# Mutating a nanobody against a Chondromyces CSD domain-containing protein

The target is a CSD domain-containing protein from Chondromyces.

Target sequence: MATGTVFYFSKDKGMGVIKQDGDDAQVRVLAADIEEPETKHLITGQKVEFEVSAGAEALRALNVRVV

Starting nanobody, numbered sequentially along the chain: DVQLVESGGGLVQAGGSLRLSCAASGFTFDYNHMYWGRQAPGKGREWVSGITYSGSMAAYASSVKGRFTISRDNAKNTLYLQMNNLKPEDTALYYCVKELITVDVVADNVIVIYYWGQGTQVTVSS

The two are predicted to dock like this:
């Protein structure tokens, strides 16, 4: 479980960037991986909880929820 | 300037092991997720493995899961790939990779750029 702050999110493109707390590391987030009901976008400055991907592709934020 | 220098490649028989190293400089290593990629002869580049900035989580391509282990030593600015039970299909040029994520607010876009090192050759004979 990681936490961070939304740095940027494009509603039209369905993707954004989260800055992880503690180290400023950046991780990509896709709209499909946002776990908010009926809201598949984020807003700059929102605090989020998420998991970093363990799949075969580049690391990205999964199960993203606003806190 | 970002520099990624891979080493540890070589010729090994199938079933053997190699440990690759990547010396990183020109950026704050322990603020960056890192990756290994590879390119087999006559094929495109493919992702092999990735590791979070702290080393707390790692991801692997299905073709190497269970055989390869990515790790990092943040005190030495060094990324590692332990490769066990090597197969001829693992023959490739292996690259250390750093990603850069850039936001273009005017274009409403997120751009990802990857920095690849020069690579270290791994050749697995039968």
């Amino acid at each position: 479980m990681a936490t961070g702050t939304v740095f940027y999110f494009s509603k039209d493109k369905g993707m954004g960037v989260i800055k992880q707390d503690g180290d400023d590391a950046q991780v990509r987030v896709l709209a499909a991986d946002i776990e908010e009901p009926e809201t598949k976008h984020l807003i700059t400055g929102q605090k989020v909880e998420f998991e970093v991907s363990a799949g075969a592709e580049a690391l990205r934020a999964l199960n993203v929820r606003v806190v | 300037d970002v520099q990624l220098v891979e080493s540890g490649g070589g010729l090994v028989q199938a079933g053997g092991s190699l440990r690759l190293s990547c010396a990183a400089s020109g950026f704050t290593f322990d603020y960056n997720h890192m990756y290994w990629g590879r390119q087999a002869p006559g094929k495109g580049r493919e992702w092999v493995s990735g590791i979070t900035y702290s080393g707390s989580m790692a991801a692997y391509a299905s073709s190497v899961k269970g055989r390869f282990t990515i790790s990092r030593d943040n005190a030495k600015n060094t990324l590692y790939l332990q490769m066990n039970n090597l197969k001829p299909e693992d023959t490739a040029l292996y690259y250390c990779v750093k990603e850069l994520i850039t936001v273009d607010v005017v274009a409403d876009n997120v751009i990802v750029i990857y920095y690849w090192g020069q690579g270290t050759q791994v050749t697995v004979s039968s």

All structures and binding outcomes here are computed from models of the complex, not measured.

## The binding loops and the target's Tyr8 and Asp23

Mutant 1. The binder's Thr52, in CDR2, rests on the target's Val52. Its Asp108, in CDR3, hydrogen-bonds to the target's Tyr8, Ser10 and Lys13, close to the like-charged Asp12. What follows from Thr52 to Trp and Asp108 to Ser?

Result: The ranking is about the same, and the start remains the working design. Trp52 reaches the target's Val27, Phe50, Val52 and Leu59, while Ser108 keeps only a backbone bond to Ser10. Added hydrophobic contact may offset the lost bonds.

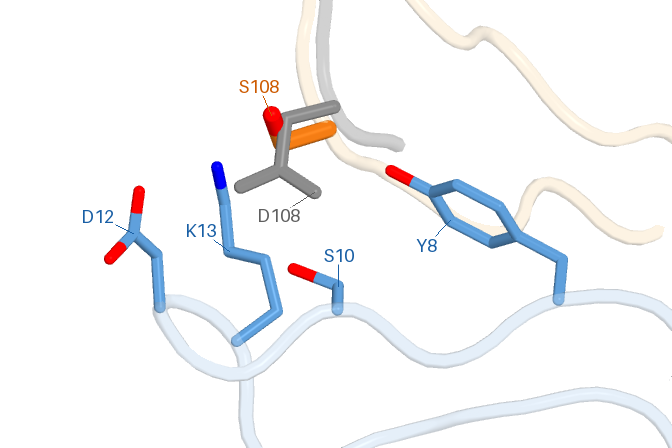
Asp108 to Ser, with the old side chain in gray, the new one in orange and the target's Tyr8, Ser10, Asp12 and Lys13 in blue. Each close-up shows one of several predicted models, with close polar atoms joined by dashes; the description keeps to bonds found in a majority of the models.

Mutant 2. In CDR1, His33 hydrogen-bonds to the target's Gln20 and touches Leu59. In CDR2, Tyr53 bonds to the target's Asp23 and lies against Ala25. How do His33 to Asn and Tyr53 to Gln fare?

Result: The modelled interaction gets stronger, and this becomes the working design. Asn33 and Gln53 bond to the target's backbone at Gln26 and Asp23, respectively. The binder's Ser54 gains a bond to Asp23, and its framework Trp47 meets the target's Glu57 and Ala58. Slimmer polar side chains may let the binder settle closer.

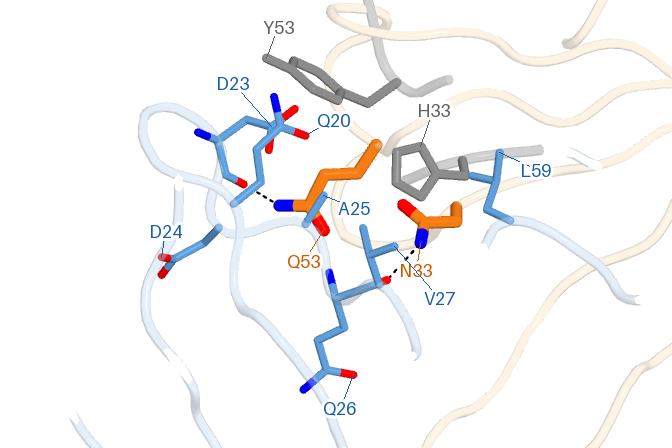
Tyr53 to Gln and His33 to Asn, near the target's Gln20, Asp23, Ala25, Gln26 and Leu59.

Mutant 3. The binder's Thr52 now touches the target's Ala25, Ser54 bonds to Asp23, Ile101 meets Gln26, and Val110 covers Tyr8, Met15, Gly16 and Val17. What about Thr52 to Gln, Ser54 to Tyr, Ile101 to Leu and Val110 to Lys?

Result: The mutant ranks far worse and cannot be placed reliably on the target. Putting a charge on the largely nonpolar patch under residue 110 is one plausible cause among the four mutations.

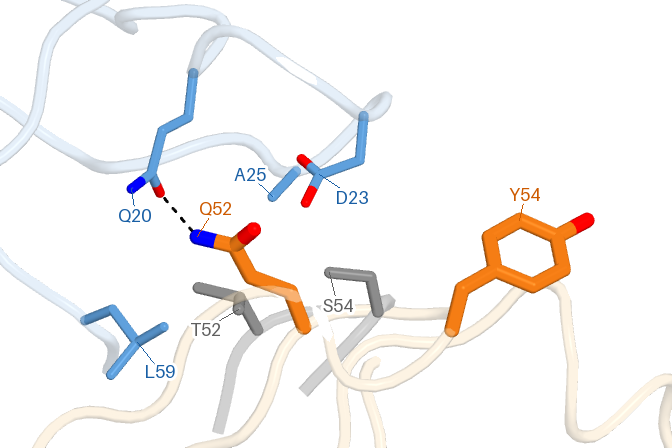
Thr52 to Gln and Ser54 to Tyr, with the target's Gln20, Asp23, Ala25 and Leu59.

Mutant 4. In CDR3, Asp104 only grazes the target's Tyr8, while Val110 covers the patch of Tyr8 and Met15 to Val17. What do Asp104 to Glu and Val110 to Thr do?

Result: Predicted binding is worse. Glu104 stays peripheral, Thr110 retains only the target's Tyr8, and the binder's Gln53 shifts its bond from the target's Asp23 to Ala25. Threonine has valine's shape with a hydroxyl replacing a methyl, which probably suits this greasy patch less well.

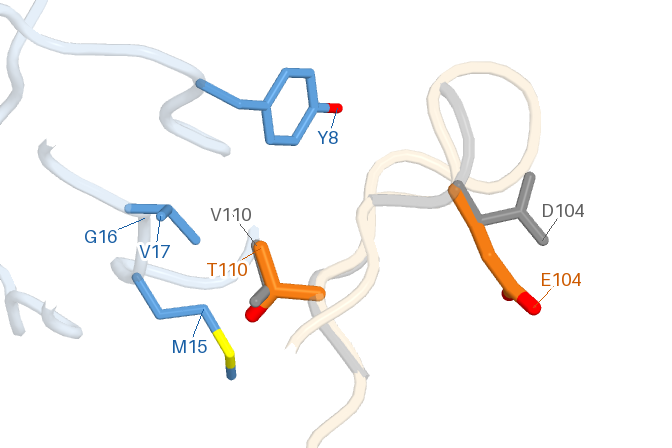
Val110 to Thr and Asp104 to Glu, beside the target's Tyr8, Met15, Gly16 and Val17.

Mutant 5. Ala59 of CDR2 sits against the target's Ser53 and Ala54, and the binder's Asp108 bonds to Tyr8, Ser10 and Lys13. How does the design respond to Ala59 to Leu and Asp108 to Gly?

Result: It comes out behind in the prediction, with no dependable binding geometry. Leucine may crowd a space that fits alanine, and glycine may loosen CDR3.

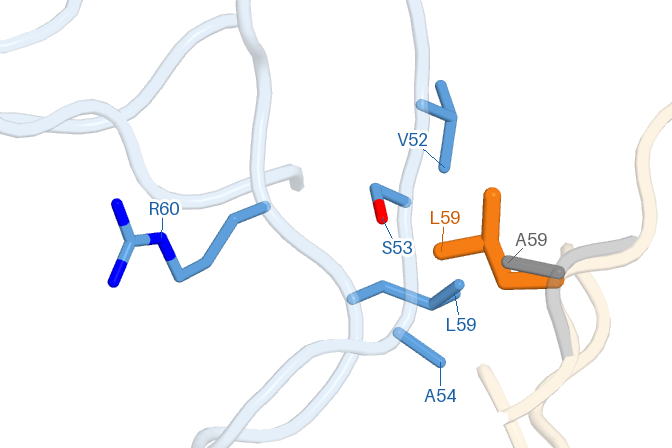
Ala59 to Leu, with the mutant laid onto the earlier design's pose near the target's Val52, Ser53, Ala54 and Leu59.

Mutant 6. The binder's Gln53 bonds to the backbone of the target's Asp23 and touches Ala25, and Val110 lies on the Tyr8 patch. What comes of Gln53 to Lys and Val110 to Ile?

Result: The calculation favors the pair, which is carried forward. Lys53 keeps the bond and lies along the target's Asp23, Asp24 and Ala25, an acidic stretch that should welcome a positive charge. Ile110 touches the same residues as valine, perhaps filling the space more fully. Either mutation could account for the gain.

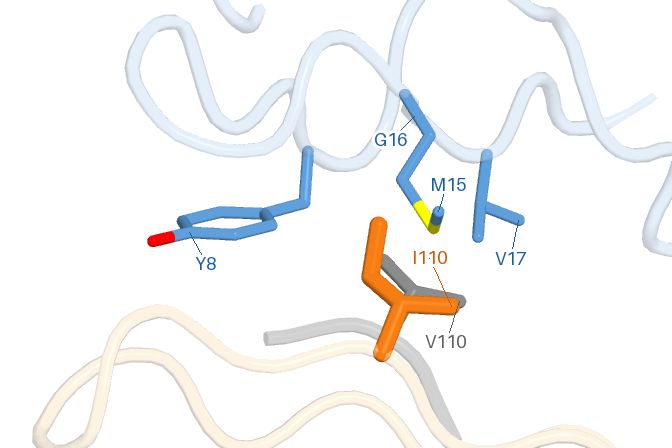
Val110 to Ile, against the target's Tyr8, Met15, Gly16 and Val17.

## CDR2 along the target's Gln20 to Ala25, with changes in CDR3

Mutant 7. The binder's Ser54 and Ser56 both bond to the target's Asp23, and Ser56 also to Gln20. In CDR3, Asn109 brushes the target's Tyr8 and Lys13, and Val112 touches Arg28. What is the effect of Ser54 to Gly, Ser56 to Val, Asn109 to Arg and Val112 to Thr?

Result: This mutant is predicted to bind better and becomes the working design. Gly54 and Val56 hold the target's Asp23 through their backbones, and Val56 also leans on Gly22, although Lys53 loses its bond. Arg109 and Thr112 change little in their contacts. A snugger CDR2 turn is a reasonable explanation, though no mutation is isolated.

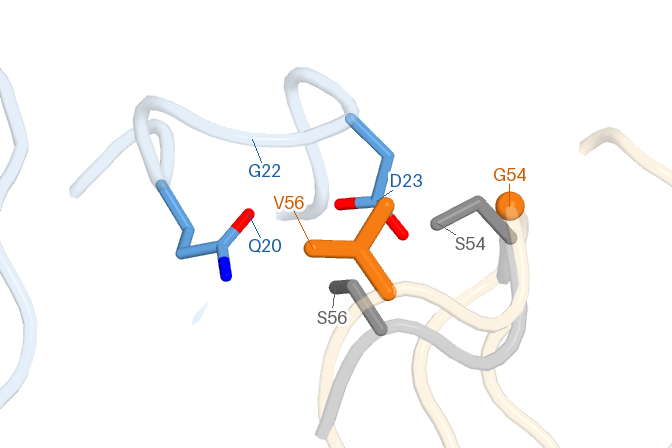
Ser56 to Val and Ser54 to Gly, at the target's Gln20, Gly22 and Asp23.

Mutant 8. The binder's Thr52 bonds to the target's Asp23, Ala59 touches Ala54, Glu99 skims Gln26 and Ala58, and Val103 rests on Phe7, Tyr8 and Val17. How do Thr52 to Tyr, Ala59 to Met, Glu99 to Thr and Val103 to Phe fare?

Result: The mutant falls far behind, and the model finds no convincing complex. Several contact residues grow at once, so crowding is plausible. Size at 52 alone is a poor explanation, since mutant 1 accommodated tryptophan.

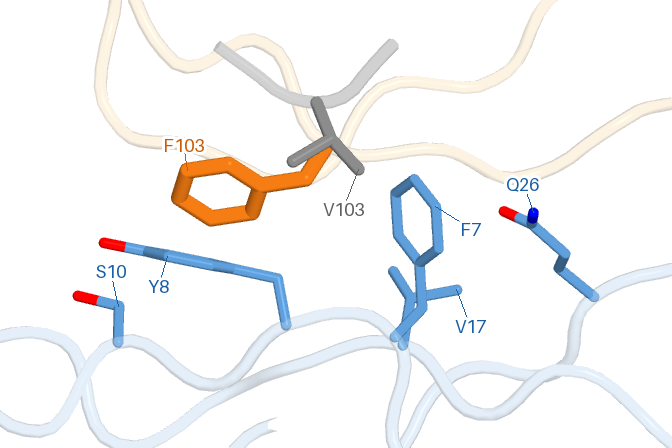
Val103 to Phe, near the target's Phe7, Tyr8 and Val17.

Mutant 9. The binder's Met57 lies against the target's Gln20 and Val52, and Val105 against Tyr8. Its Ala58 and Thr102 make no lasting contact. What happens with Met57 to Arg, Ala58 to Thr, Thr102 to Ile and Val105 to Ile?

Result: The prediction is essentially unchanged, so the working design stays. Arg57 additionally reaches the target's Ala2 and bonds to the Met1 backbone, Ile105 still meets Tyr8, and the other two remain out of contact. A bond to a probably mobile chain end may be worth little.

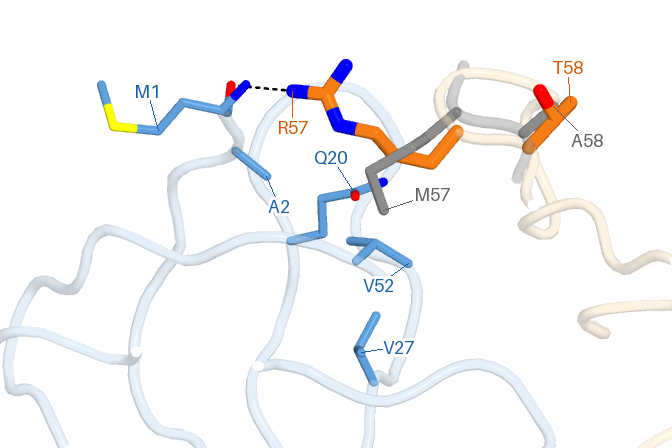
Met57 to Arg and Ala58 to Thr, with the target's Met1, Ala2, Gln20 and Val52.

Mutant 10. The binder's Met57 again starts against the target's Gln20 and Val52, and Val105 against Tyr8. What do Met57 to Ser and Val105 to Ile give?

Result: The design ranks better, and both mutations are kept. Ser57 bonds to the target's Gln20 and still touches Val52, while Ile105 stays on Tyr8. The binder's Thr52 and Val56 now engage Gln20 too. Since Ile105 also appears in the level mutant 9, serine is the likelier contributor, perhaps by letting CDR2 close around Gln20.

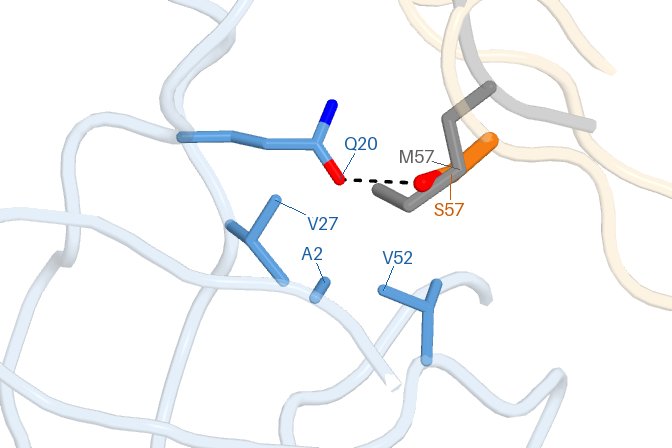
Met57 to Ser, beside the target's Gln20 and Val52.

Mutant 11. The binder's Lys53 lies along the target's Asp24 and Ala25, and Ala107 makes glancing contact with Lys13. What follows from Lys53 to Leu and Ala107 to Tyr?

Result: The modelled interaction gets weaker. Leu53 touches the target's Asp23 and Ala25, and Tyr107 adds no real contact. Losing the positive charge beside these aspartates is the likely cost.

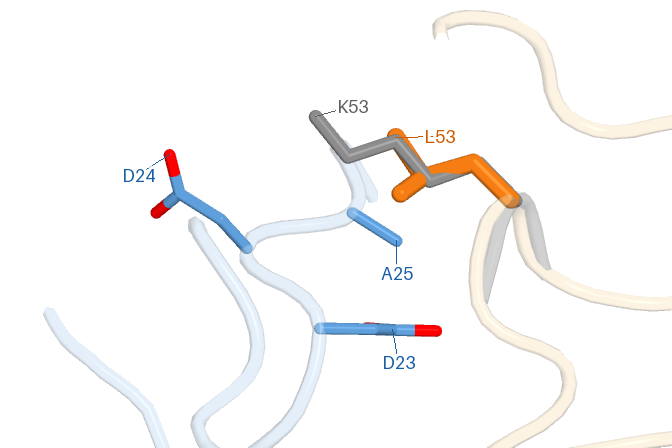
Lys53 to Leu, next to the target's Asp23, Asp24 and Ala25.

Mutant 12. Near that same Lys53, the binder's Val56 touches the target's Gln20, Gly22 and Asp23. How do Lys53 to Tyr and Val56 to Leu compare?

Result: They are disfavored by the calculation. Tyr53 keeps the target's Asp24 and Ala25 and gains a bond to Gln26, while Leu56 loses Gln20. The new bond apparently does not repay the missing charge or the altered fit at 56.

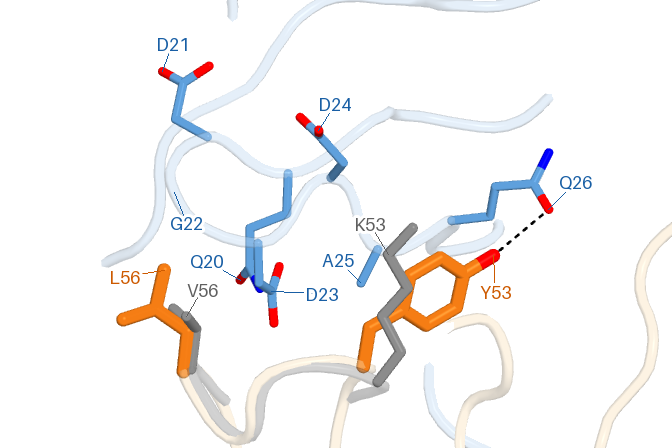
Val56 to Leu and Lys53 to Tyr, along the target's Gln20 to Gln26.

## Contacts on the target's strands and around Lys13

Mutant 13. The binder's Ser57 bonds to the target's Gln20, Val103 and Ile110 flank Tyr8 and Val17, and Asp108 bonds to Tyr8, Ser10 and Lys13. What about Ser57 to Ala, Val103 to Met, Asp108 to Asn and Ile110 to Val?

Result: Predicted binding is much worse, and the binder's placement becomes uncertain. Alanine cannot make serine's side-chain bond, and methionine may fit the hydrophobic patch poorly. Valine at 110 served earlier designs, so it is unlikely to be the whole cause.

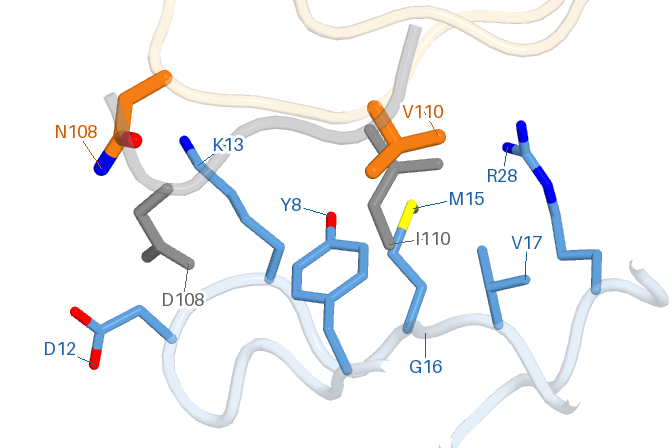
Ile110 to Val and Asp108 to Asn, with the target's Tyr8, Asp12, Lys13, Met15 and Val17.

Mutant 14. The binder's Ile51 grazes the target's Leu59, Gly55 bonds through its backbone to Asp23, Ala59 meets Ser53 and Ala54, and Arg109 brushes Lys13. What comes of Ile51 to Phe, Gly55 to Pro, Ala59 to Leu and Arg109 to Lys?

Result: The ranking drops sharply, and no trustworthy complex emerges. Proline lacks a backbone NH and restricts the turn, so it may break the grip on the target's Asp23. Leu59, shared with mutant 5, is also suspect.

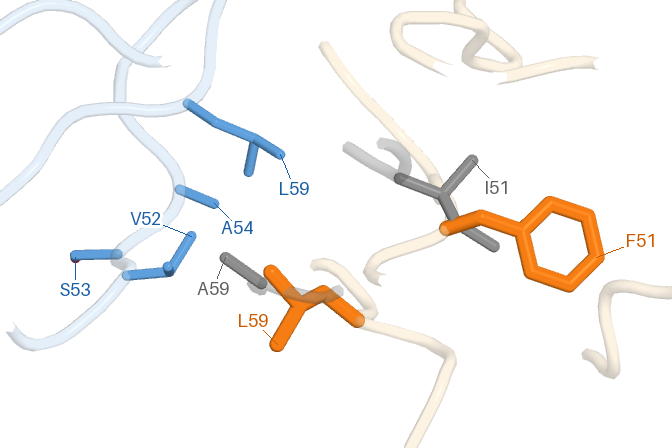
Ala59 to Leu and Ile51 to Phe, near the target's Val52, Ser53, Ala54 and Leu59.

Mutant 15. The binder's Ile51 and Arg109 have only marginal contact with the target's Leu59 and Lys13, respectively. What do Ile51 to Ser and Arg109 to Ser do?

Result: The mutant is predicted to bind worse. Both serines stay equally marginal, so the contacts do not explain the loss. Ile51 may help support CDR2 from within the nanobody.

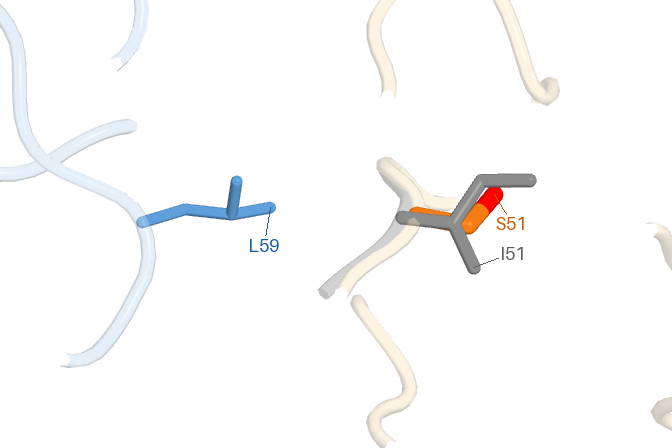
Ile51 to Ser, near the target's Leu59.

Mutant 16. In CDR3, Ala107 skims the target's Lys13, while Tyr114 bonds to Arg28 and touches Ala58. How does the design take Ala107 to Ile and Tyr114 to Arg?

Result: It comes out behind. Ile107 stays peripheral, and Arg114 gives up tyrosine's contacts and sits near the target's Arg28, where repulsion is likely. The binder's Thr112 gains a bond to Arg28, but its Val103 loses the target's Val17.

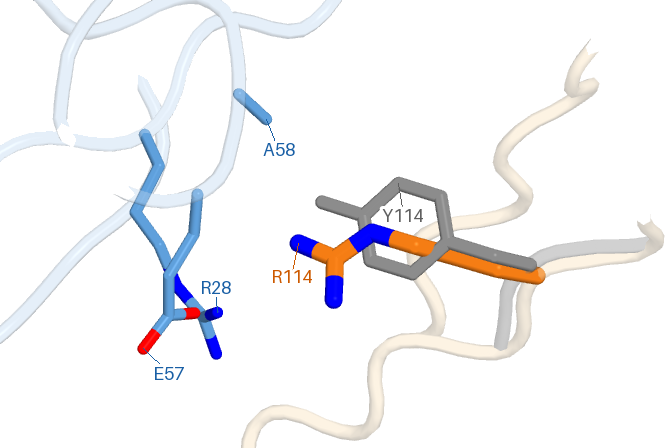
Tyr114 to Arg, with the target's Arg28, Glu57 and Ala58.

Mutant 17. The binder's Gly54 makes a backbone bond to the target's Asp23, and Ile101 rests on Gln26 and Arg28. What is the effect of Gly54 to Lys and Ile101 to Phe?

Result: The modelled interaction gets much weaker. Lys54 keeps the bond, and Phe101 trades the target's Arg28 for Val17. Although the binder's Lys53 and Thr112 gain bonds, Thr52 and Val56 let go of the target's Gln20, and Val56 of Gly22. Added bulk at either site may shift CDR2 out of its seat.

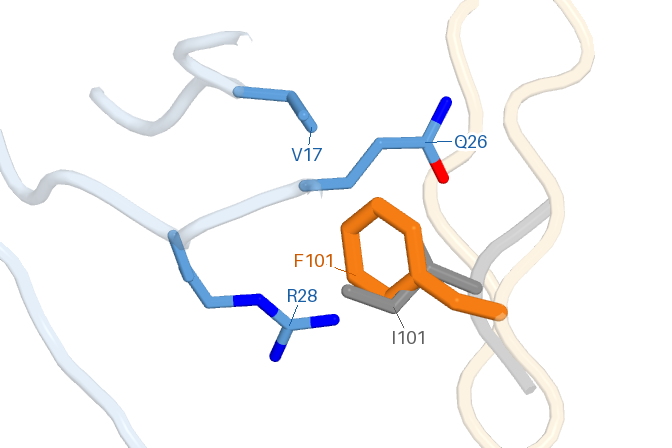
Ile101 to Phe, beside the target's Val17, Gln26 and Arg28.

Mutant 18. In CDR1, Tyr35 lies on the target's Ala58 and Leu59 and bonds to the Leu59 backbone. The binder's Ile110 covers the Tyr8 patch. What happens with Tyr35 to Trp and Ile110 to Leu?

Result: The calculation disfavors the pair. Trp35 reaches the target's Ala54 but loses the bond, and Leu110 keeps only Met15 and Val17. CDR3 gains backbone bonds to the target's Tyr8, while the binder's Trp47, Thr52 and Val103 lose contacts. Shape seems to matter here as well as hydrophobicity.

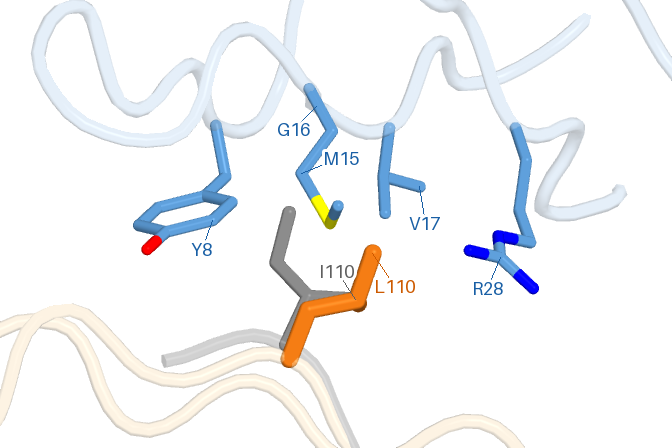
Ile110 to Leu, with the target's Tyr8, Met15, Gly16 and Val17.

Mutant 19. The binder's Ser57 bonds to the target's Gln20, Ile101 touches Gln26 and Arg28, Asp108 bonds to Tyr8, Ser10 and Lys13, and Tyr114 to Arg28. How do Ser57 to Gly, Ile101 to Val, Asp108 to Gln and Tyr114 to Trp fare?

Result: The mutant ranks far worse, and its binding mode is unresolved. Several hydrogen-bonding side chains change together, so the damage may be cumulative.

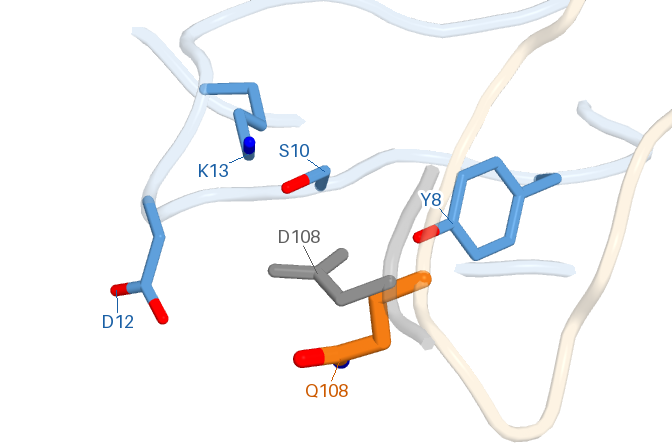
Asp108 to Gln, near the target's Tyr8, Ser10, Asp12 and Lys13.

## What the target wants from a binder

The best design is mutant 10, which carries forward the changes from mutants 2, 6 and 7. It ranks far better than the start, and its predicted interface is confident.

Final sequence: DVQLVESGGGLVQAGGSLRLSCAASGFTFDYNNMYWGRQAPGKGREWVSGITKGGVSAAYASSVKGRFTISRDNAKNTLYLQMNNLKPEDTALYYCVKELITVDIVADRIITIYYWGQGTQVTVSS

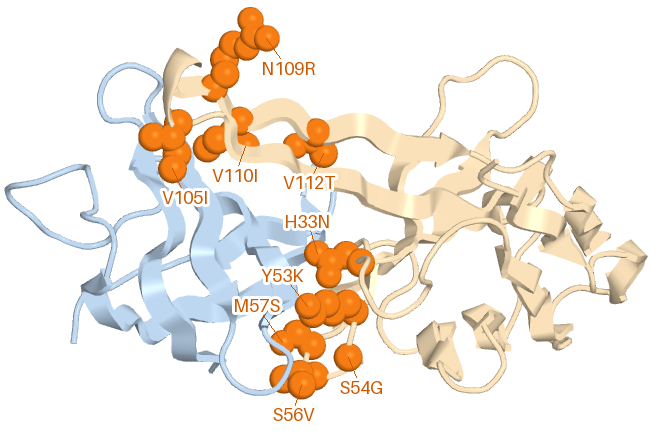
The final complex, with the target in pale blue, the binder in pale orange and the side chains that differ from the start as orange spheres.

The predictions favor a compact CDR2 against the target's Gln20 to Ala25. Thr52 and Ser57 supply hydroxyls to Gln20, the backbone of Gly54, Gly55 and Val56 holds Asp23, and Lys53 brings a positive charge beside Asp24. The binder's Ala59 stays small against the target's Ser53 and Ala54.

In CDR3, they favor beta-branched hydrophobic side chains: Val103, Ile105 and Ile110 around the target's Tyr8, and Ile101 against Gln26 and Arg28. Asp108 bonds to the target's Tyr8, Ser10 and Lys13, though serine was tolerated there alongside Trp52. Tyr114 offers an uncharged partner to the target's Arg28. The binder's Asn33 and Tyr35 bond to the target's backbone and, with Trp47, cover the region from Ala56 to Leu59.

The predictions disfavor mutants with bulk at binder positions 54 or 59, proline at 55, a polar side chain or leucine at 110, a replacement for Lys53 or Ile101, or a positive charge facing the target's Arg28. Every mutation came with others, so these preferences for individual positions remain inferences.